Side-chain replacements in a nanobody against a bacterial adhesin

This site on a bacterial adhesin poses a mixed chemical problem. Its helices present phenylalanine, leucine and proline among polar and charged groups, and its loops are rich in asparagine and threonine. A binder has to cover the oily surface while offering partners to the polar groups it shields from water.

Target sequence: MNLRNGSAAEGAGFNHVLDRHFNPSKNASQFTVTPNELKTILQSKEVVKTPVTRALQAEIKLPDGTTQIQARYVREVTLNSNIGIDKFSGSPTNVMTVLTDKYGNLVTTTPGVIK

Starting nanobody: EVQLVESGGGLVQPGRSLTLSCAASGFTVGSYSMGWYRQAPGKQRELVAEIFYYNIYSADSVKGRFTISRDNAKNSIYLQMNSLRPEDTALYYCARIAYGRSDSTSFYWGQGTQVTVSS

Co-folded model of the target and the binder:
């Protein structure tokens, strides 16, 4: 998995994850590991060997104002220990959802599952 | 200009304590992931502890003995090192951590402060 930096403005990449899921002011599930620990987890065999189970279509607004449809590939990974707090249950979770693009670049990741 | 200046190293006997300090300038430490790394002679540099917001990591080899902390008012991070052992002997570096594909060229490092644990 390729851990591109991205940005919060782009809505994708590792910096997007830091802005959304390591920031207590955001209304999102929060990681309880550090960013360096998360980097290691995302490159681990537990994550890399977890198969994609489904794809989502996302509308991405490009800088020129046009819209492009891009696929997001979903992995739901169960880990050996808790890695964050699921905002819906308020409880610790050992499940992590990872979204990648068609090139295997990180789009986002969050504690828990998504719908 | 980003600068990181470490201090507080020295020669101590096993079982004693030291506090390392890292003063940062050119950026706000509270906005970045910060860490302490160490490098013993002939070894690769290794992460000892990391802090980002309220999330803290310590390497297994120092867990329970070393504690990282941050003082936003002084724009500084610290490493409290208790129950020091000879294997903790190393050059200790403060770092602003980067996570992209280019690790070493994206980090900012201090010059290091030497910790020597010997009887």
């Amino acid at each position: 998995m390729n851990l591109r930096n991205g940005s919060a403005a782009e809505g994708a990449g590792f910096n997007h994850v830091l802005d959304r899921h390591f920031n207590p002011s955001k209304n999102a599930s929060q990681f309880t590991v550090t960013p360096n620990e998360l980097k290691t987890i995302l490159q681990s065999k537990e994550v890399v060997k977890t198969p994609v189970t489904r794809a989502l279509q996302a509308e991405i607004k490009l800088p020129d104002g046009t819209t492009q449809i891009q696929a997001r590939y979903v992995r739901e990974v169960t880990l050996n220990s808790n890695i964050g707090i699921d905002k819906f249950s308020g409880s610790p979770t050992n499940v992590m959802t990872v979204l990648t693009d068609k090139y295997g670049n990180l789009v986002t990741t969050t504690p828990g599952v998504i719908k | 200009e980003v600068q990181l200046v470490e201090s507080g190293g020295g020669l101590v006997q096993p079982g004693r304590s030291l506090t390392l300090s890292c003063a940062a300038s050119g950026f706000t430490v509270g906005s970045y992931s910060m860490g302490w790394y160490r490098q013993a002679p002939g070894k690769q540099r290794e992460l000892v502890a990391e802090i980002f917001y309220y999330n803290i990591y310590s390497a297994d080899s120092v867990k329970g003995r070393f504690t990282i902390s941050r003082d936003n008012a002084k724009n500084s991070i610290y490493l409290q090192m208790n129950s020091l052992r000879p294997e903790d002997t190393a050059l200790y570096y403060c770092a602003r951590i980067a996570y992209g594909r280019s690790d070493s060229t994206s980090f900012y490092w201090g010059q290091g402060t030497q910790v020597t644990v010997s009887s």

All complexes here are computed models, and the outcomes drawn from them are predictions rather than measurements. Numbering runs sequentially along each chain, without an antibody scheme. Each variant is made from and compared with the reference, the best design so far, initially the starting nanobody.

1. Q: Binder Y99, in CDR3, lies against target F14, L18, P35, N36 and K39. What does Y99->D do? A: The variant is predicted to bind worse and is set aside. It has no reliable modeled placement, but a short, charged aspartate is probably a poor cover for the oily F14 and L18.

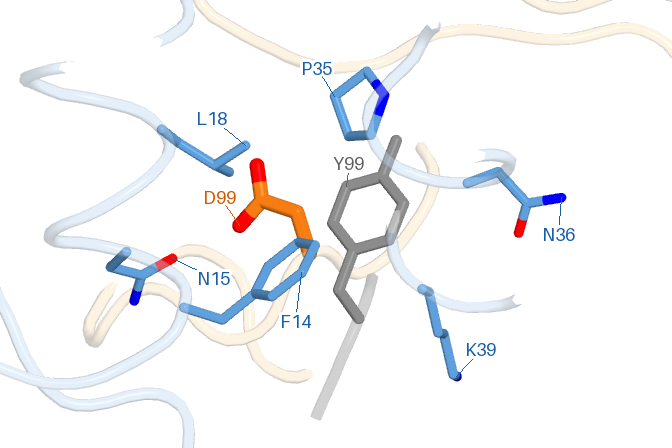
Y99->D near target F14, L18, P35 and K39, with the old side chain gray, the new one orange and target residues blue. Only one of the repeated predictions is pictured each time, with dashes for its possible hydrogen bonds; a bond that most other predictions lack is treated as absent in the text.

2. Q: Binder G30 and S33, in CDR1, make no lasting target contact, while R101, in CDR3, touches target N2 and hydrogen-bonds to target N105. What follows from G30->S, S33->I and R101->S? A: Predicted binding is far better, and this becomes the reference. I33 meets target P35, while S30 and S101 have no steady partners. Binder Y53 gains target N23. Binder Y99 trades target P35 and N36 for contact with N5 and a hydrogen bond from its own backbone to N15. Isoleucine against proline is a plausible nonpolar gain, but no single replacement can be credited.

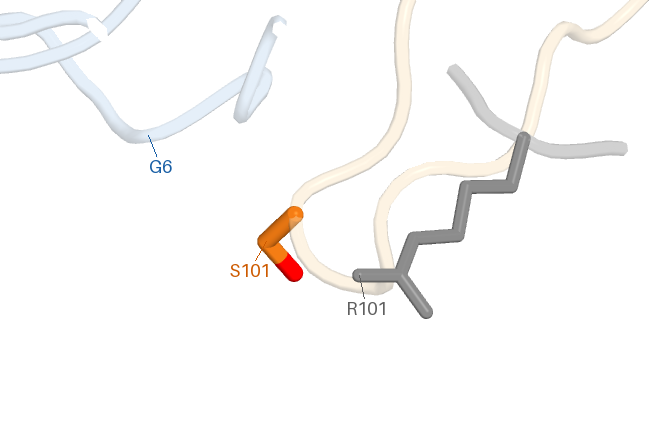
R101->S with target G6.

3. Q: Binder E50, in CDR2, hydrogen-bonds to target T34 and the N36 backbone. Binder Y99 contacts target N5, F14, N15, L18 and K39, and binder T105 has no steady partner. How do E50->A, Y99->P and T105->S fare? A: The variant is predicted to bind far worse, so the reference stays. No dependable complex emerges. Losing the carboxylate, losing the aromatic ring and constraining CDR3 with proline could each contribute.

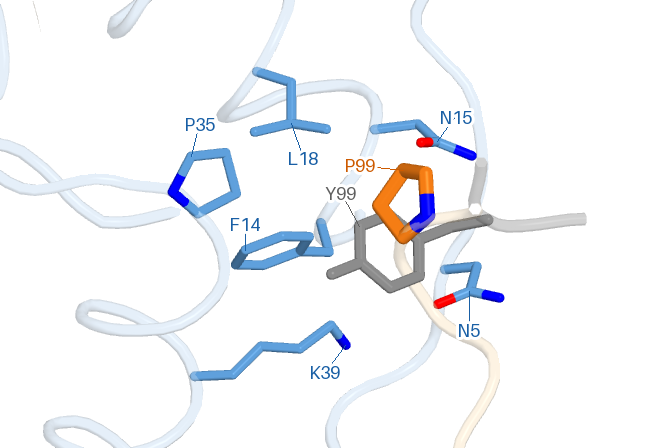
Y99->P among target N5, F14, N15, L18 and K39.

4. Q: Binder I56, in CDR2, only grazes target T34 and E37. What is the effect of I56->T? A: This variant is predicted to bind better and becomes the reference. T56 brushes the same residues, so the contacts do not explain the gain. A small polar side chain may suit this edge of the interface.

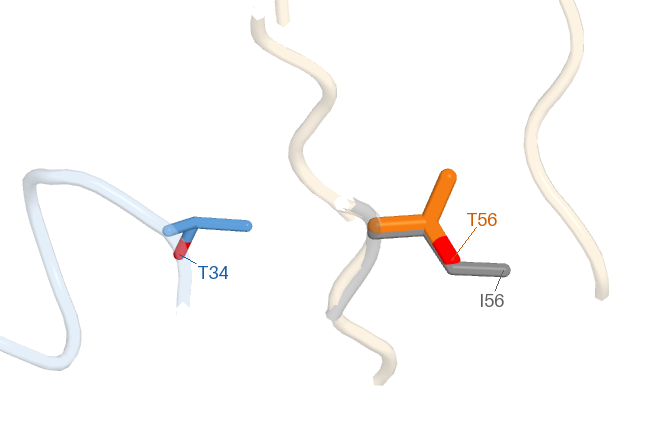
I56->T beside target T34.

5. Q: In binder CDR2, Y53 rests on target F22, N23 and P24, and T56 skims target T34 and E37. Binder Y99 covers target F14 and L18. What happens with Y53->F, T56->P and Y99->L? A: Modeled binding is far worse, and none is kept. The binder's placement is uncertain. Proline might distort CDR2, while the other replacements remove a hydroxyl and an aromatic side chain.

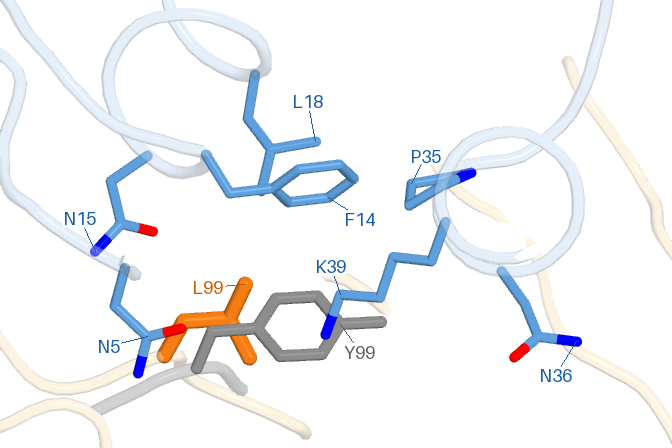
Y99->L near target F14, L18, P35 and K39.

6. Q: Binder Y99 sits against target N5, F14, L18 and K39. What does Y99->L do alone? A: It is predicted to bind worse, so tyrosine stays. L99 keeps target N5 and F14 and its backbone bond to N15, but loses L18 and K39. Leucine seems too short to span the patch. The larger drop in variant 5 suggests that the CDR2 replacements added harm there.

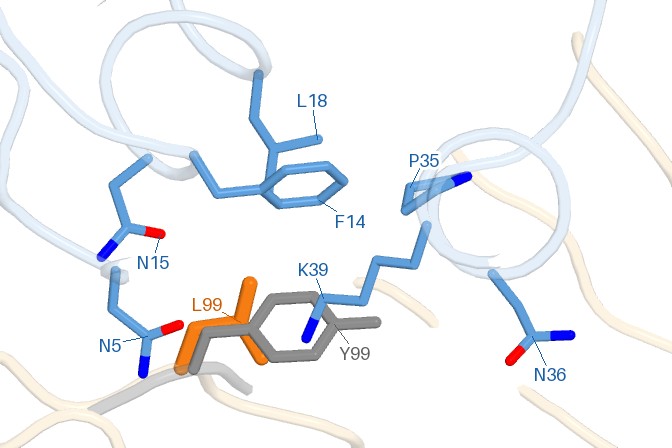
Y99->L among target N5, F14, N15, L18 and K39.

7. Q: Binder N55, in CDR2, hydrogen-bonds to the backbone of target F31 and V33 and lies along T32, V33 and T34. How does N55->L compare? A: The prediction is far worse binding, and N55 is retained. Leucine touches target F22, T32 and T34 but forms neither bond. Binder F52, Y53 and Y54 also lose target L18, N23 and P24, respectively. The amide probably pins CDR2 to the target backbone and positions its neighbors.

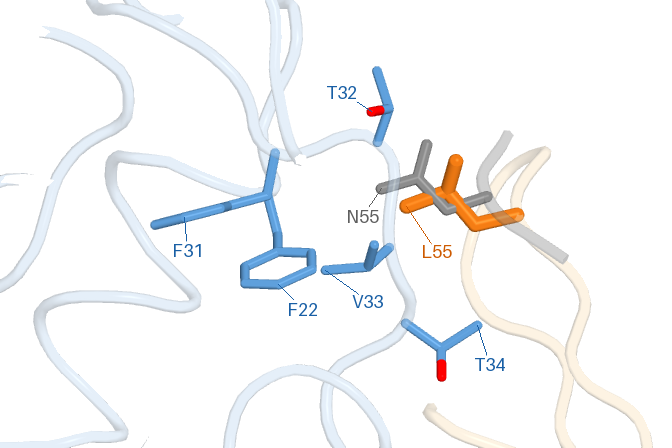
N55->L with target F22 and F31 through T34.

8. Q: Binder I33 touches target P35, binder Y99 covers target F14 and L18, and the backbone of binder S104 bonds to target N5. What comes of I33->A, Y99->F and S104->T? A: The combination is predicted to bind far worse and is dropped. Without a trustworthy complex, reduced packing at 33, the missing hydroxyl at 99 and added branching at 104 all remain possible causes.

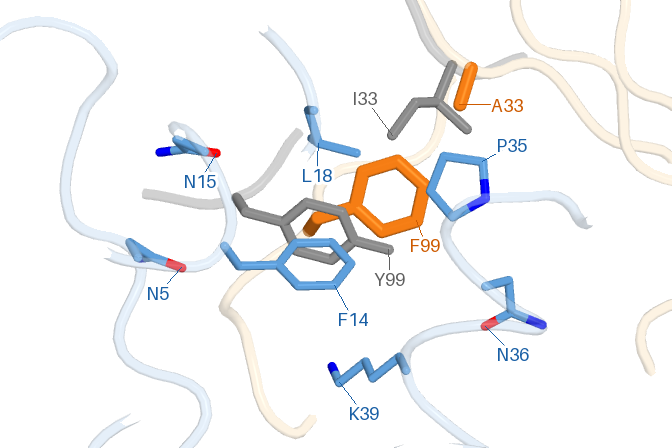
Y99->F and I33->A near target F14, L18, P35 and K39.

9. Q: Binder Y54, in CDR2, leans on target P24. What does Y54->A change? A: Predicted binding is about the same, and the reference stands. Alanine makes no lasting contact, which suggests that this ring's contact with P24 contributes little.

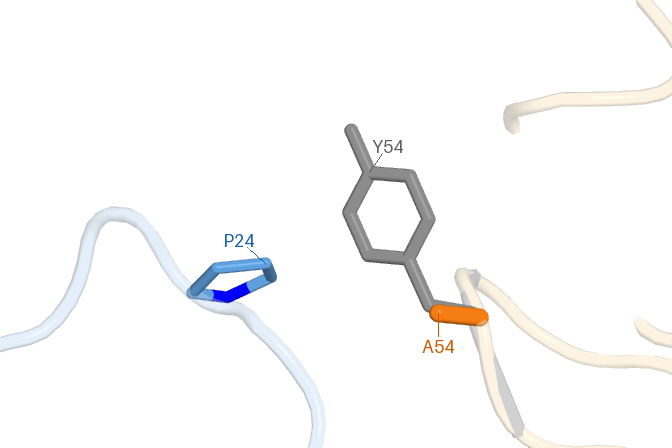
Y54->A beside target P24.

10. Q: Binder F52, in CDR2, nestles among target L18, F22 and P35. In CDR3, the G100 backbone bonds to target N5, while D103 touches target R4 and bonds to the N5 backbone. How do F52->W, G100->S and D103->Y fare? A: Far worse binding is predicted, and all are discarded. The model offers no reliable arrangement. Every replacement adds bulk, so crowding is plausible, as is a cost from removing negative charge beside target R4.

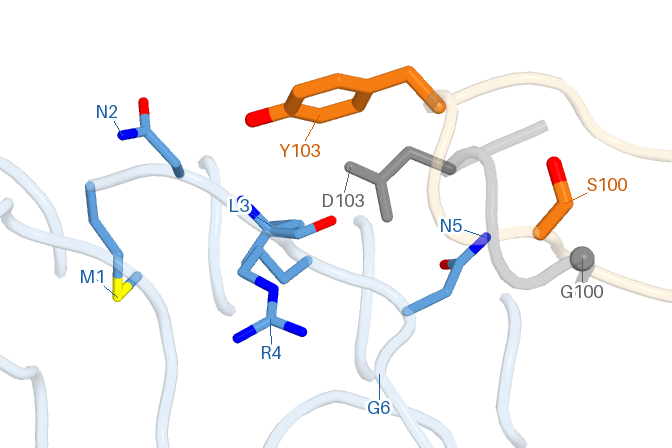
D103->Y and G100->S along target M1 through G6.

11. Q: Binder Y53 contacts target F22, N23 and P24, binder Y54 shares P24, and binder S104 bonds through its backbone to target N5. What results from Y53->W, Y54->F and S104->K? A: The variant is predicted to bind worse and is not kept. F54 and K104 preserve the earlier contacts. W53 keeps target P24 and bonds to the F22 backbone but no longer packs against F22 or N23, and binder F52 loses target L18. The larger ring may shift CDR2, though its effect is not isolated.

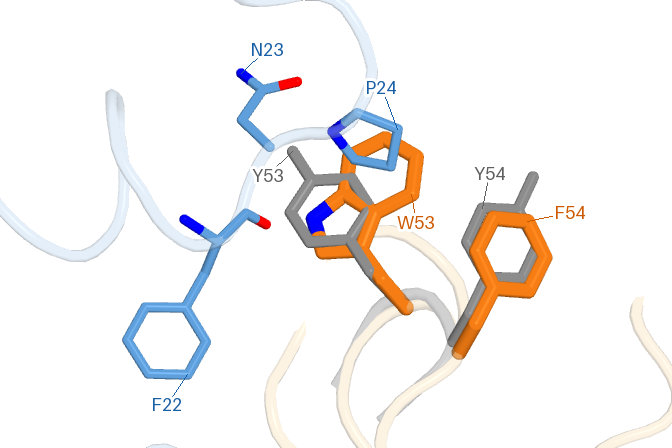
Y53->W and Y54->F with target F22, N23 and P24.

12. Q: Binder E50 and N55 hydrogen-bond along the target stretch from F31 to N36, and binder Y99 covers target F14 and L18. What do E50->L, N55->Y and Y99->W do? A: Computed binding is far worse, leaving the reference in place. No convincing complex forms. Lost hydrogen bonds and oversized rings are both reasonable suspects.

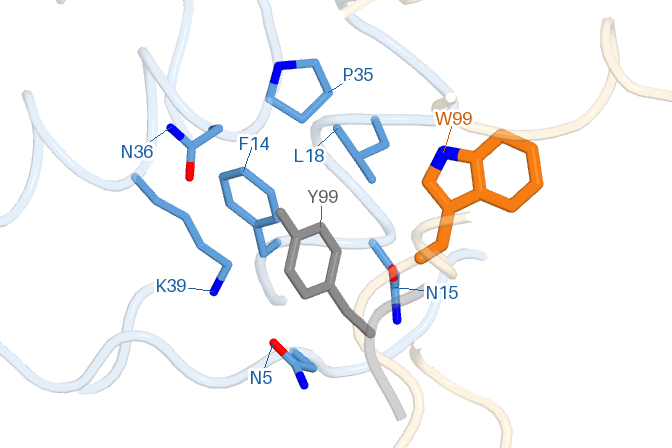
Y99->W among target N5, F14, L18 and K39.

13. Q: Binder E50 touches and hydrogen-bonds to target T34 and N36. What is the effect of E50->T? A: This variant is predicted to bind far worse, so glutamate stays. Its contacts cannot be assigned reliably. Threonine can form hydrogen bonds, but it is uncharged and probably too short to reach these partners.

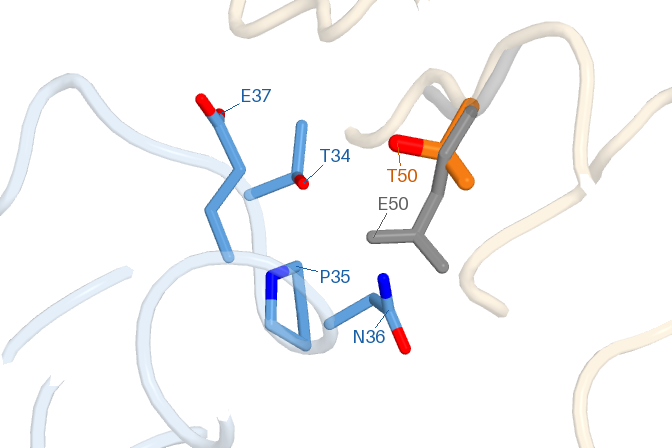
E50->T near target T34 through E37.

14. Q: Binder Y57, in CDR2, lies over target T34 and E37. How does Y57->N compare? A: Predicted binding is essentially unchanged, and the reference keeps Y57. Asparagine touches the same residues, so an aromatic ring appears unnecessary here.

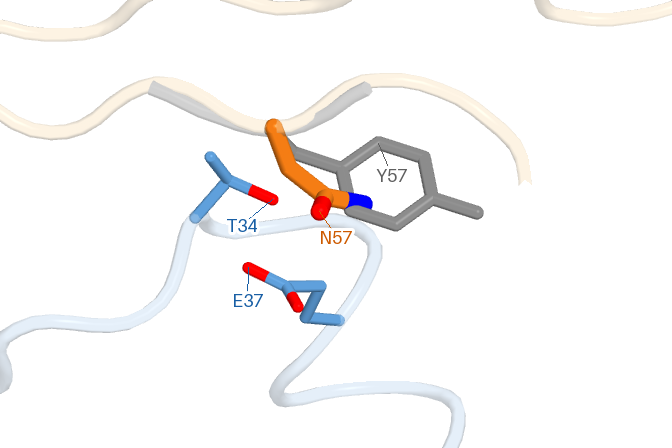
Y57->N with target T34 and E37.

15. Q: Binder E50 reaches target T34 and the N36 backbone. What does E50->A do alone? A: The variant is predicted to bind far worse and is set aside. No dependable placement is found, and a methyl group cannot make glutamate's hydrogen bonds. This replacement could account for variant 3, although that does not show the others there to be harmless.

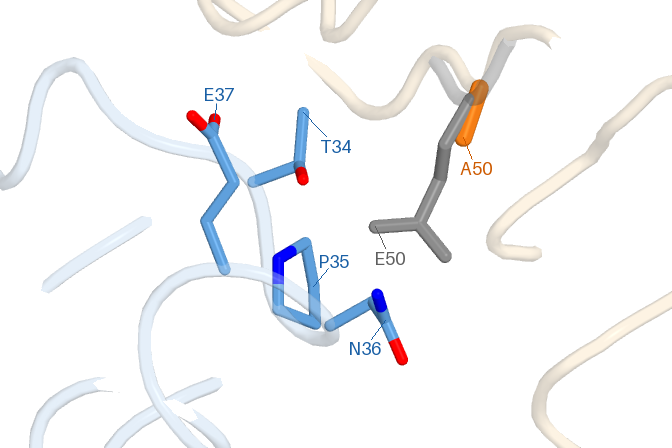
E50->A near target T34 through E37.

16. Q: Binder F52 and Y53 together cover target L18, F22, N23, P24 and P35, while binder D103 meets target R4 and N5. What follows from F52->Q, Y53->V and D103->S? A: Binding is expected to be far worse, and the reference holds. The complex is poorly defined. Removing both rings likely uncovers the patch around target F22, though the lost aspartate may also matter.

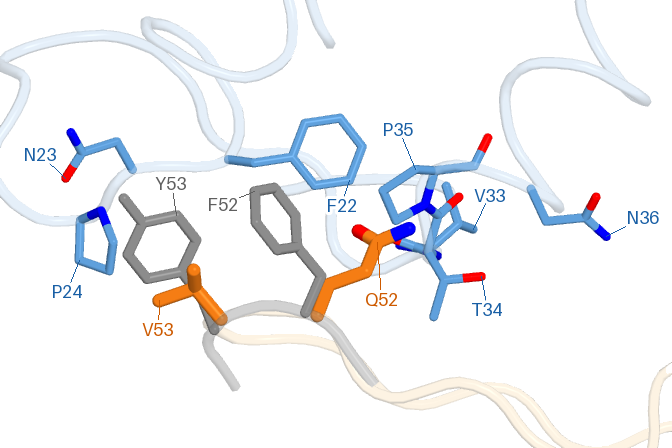
F52->Q and Y53->V near target F22, N23, P24 and P35.

17. Q: The carboxylate of binder E50 bridges target T34 and the N36 backbone. What happens with E50->D? A: It is predicted to bind worse and is not adopted. D50 still bonds to target T34 but loses N36. The penalty is milder than with alanine or threonine, suggesting that the carboxylate does part of the job and glutamate's extra methylene supplies the reach for the rest.

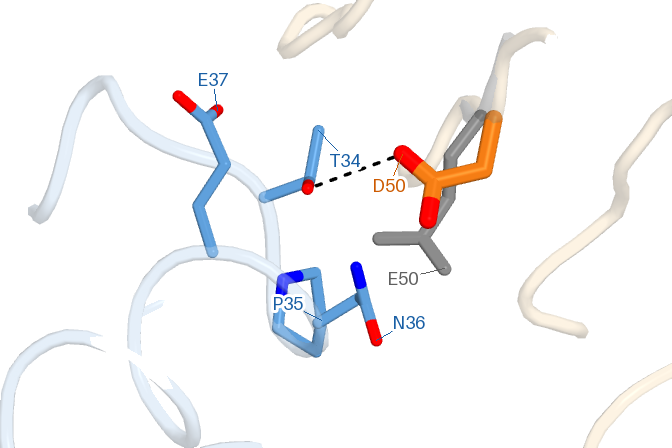
E50->D near target T34 through E37.

18. Q: Binder Y53 rests on target F22 through P24, binder N55 bonds to the backbone of target F31 and V33, and binder T56 grazes target T34 and E37. How do Y53->H, N55->H and T56->Q fare? A: The variant is predicted to bind far worse and is dropped. H53 keeps target F22 and P24 and bonds to the F22 backbone, but loses N23. H55 touches target F22 and keeps the F31 bond, but loses T32 through T34. Q56 only brushes target T34. Weaker anchoring at 55 would fit variant 7, though the effects cannot be separated.

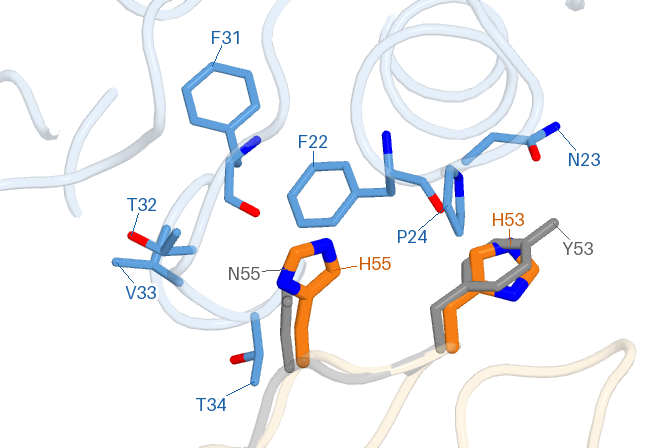
N55->H and Y53->H with target F22 through P24 and F31 through T34.

The best design is variant 4, which carries G30->S, S33->I, I56->T and R101->S. It is predicted to bind far better than the start, with a confidently modeled interface.

Final sequence: EVQLVESGGGLVQPGRSLTLSCAASGFTVSSYIMGWYRQAPGKQRELVAEIFYYNTYSADSVKGRFTISRDNAKNSIYLQMNSLRPEDTALYYCARIAYGSSDSTSFYWGQGTQVTVSS

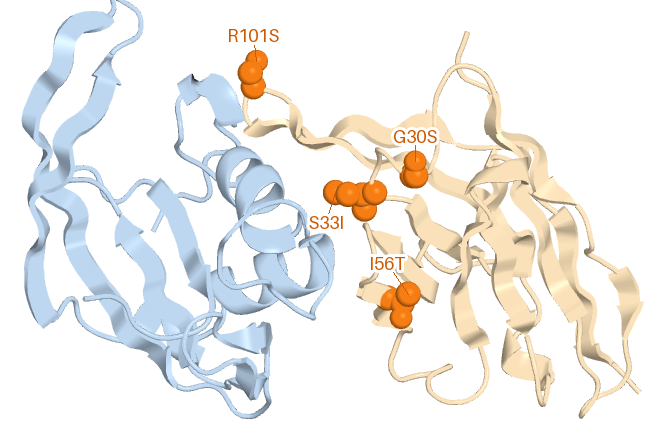
The final complex, with the target pale blue, the binder pale orange and side chains that differ from the start as orange spheres.

The predictions favor closely fitted polar anchors beside aromatic packing. The clearest preferences in the binder are glutamate at 50, long enough to reach target T34 and N36, asparagine at 55 for the backbone of target F31 and V33, and tyrosine at 99, spanning target F14, L18 and K39. Threonine is preferred to isoleucine at 56. Evidence from combined replacements, which is less direct, supports binder I33 against target P35, binder F52 and Y53 around target F22, and binder G100, D103 and S104 along target R4 and N5.

Binder positions 54 and 57 tolerate smaller side chains. The predictions argue against shortening binder E50, making position 55 nonpolar or trading the ring at 99 for a smaller or acidic group, and, more tentatively, against adding proline or bulk within the contacting loops.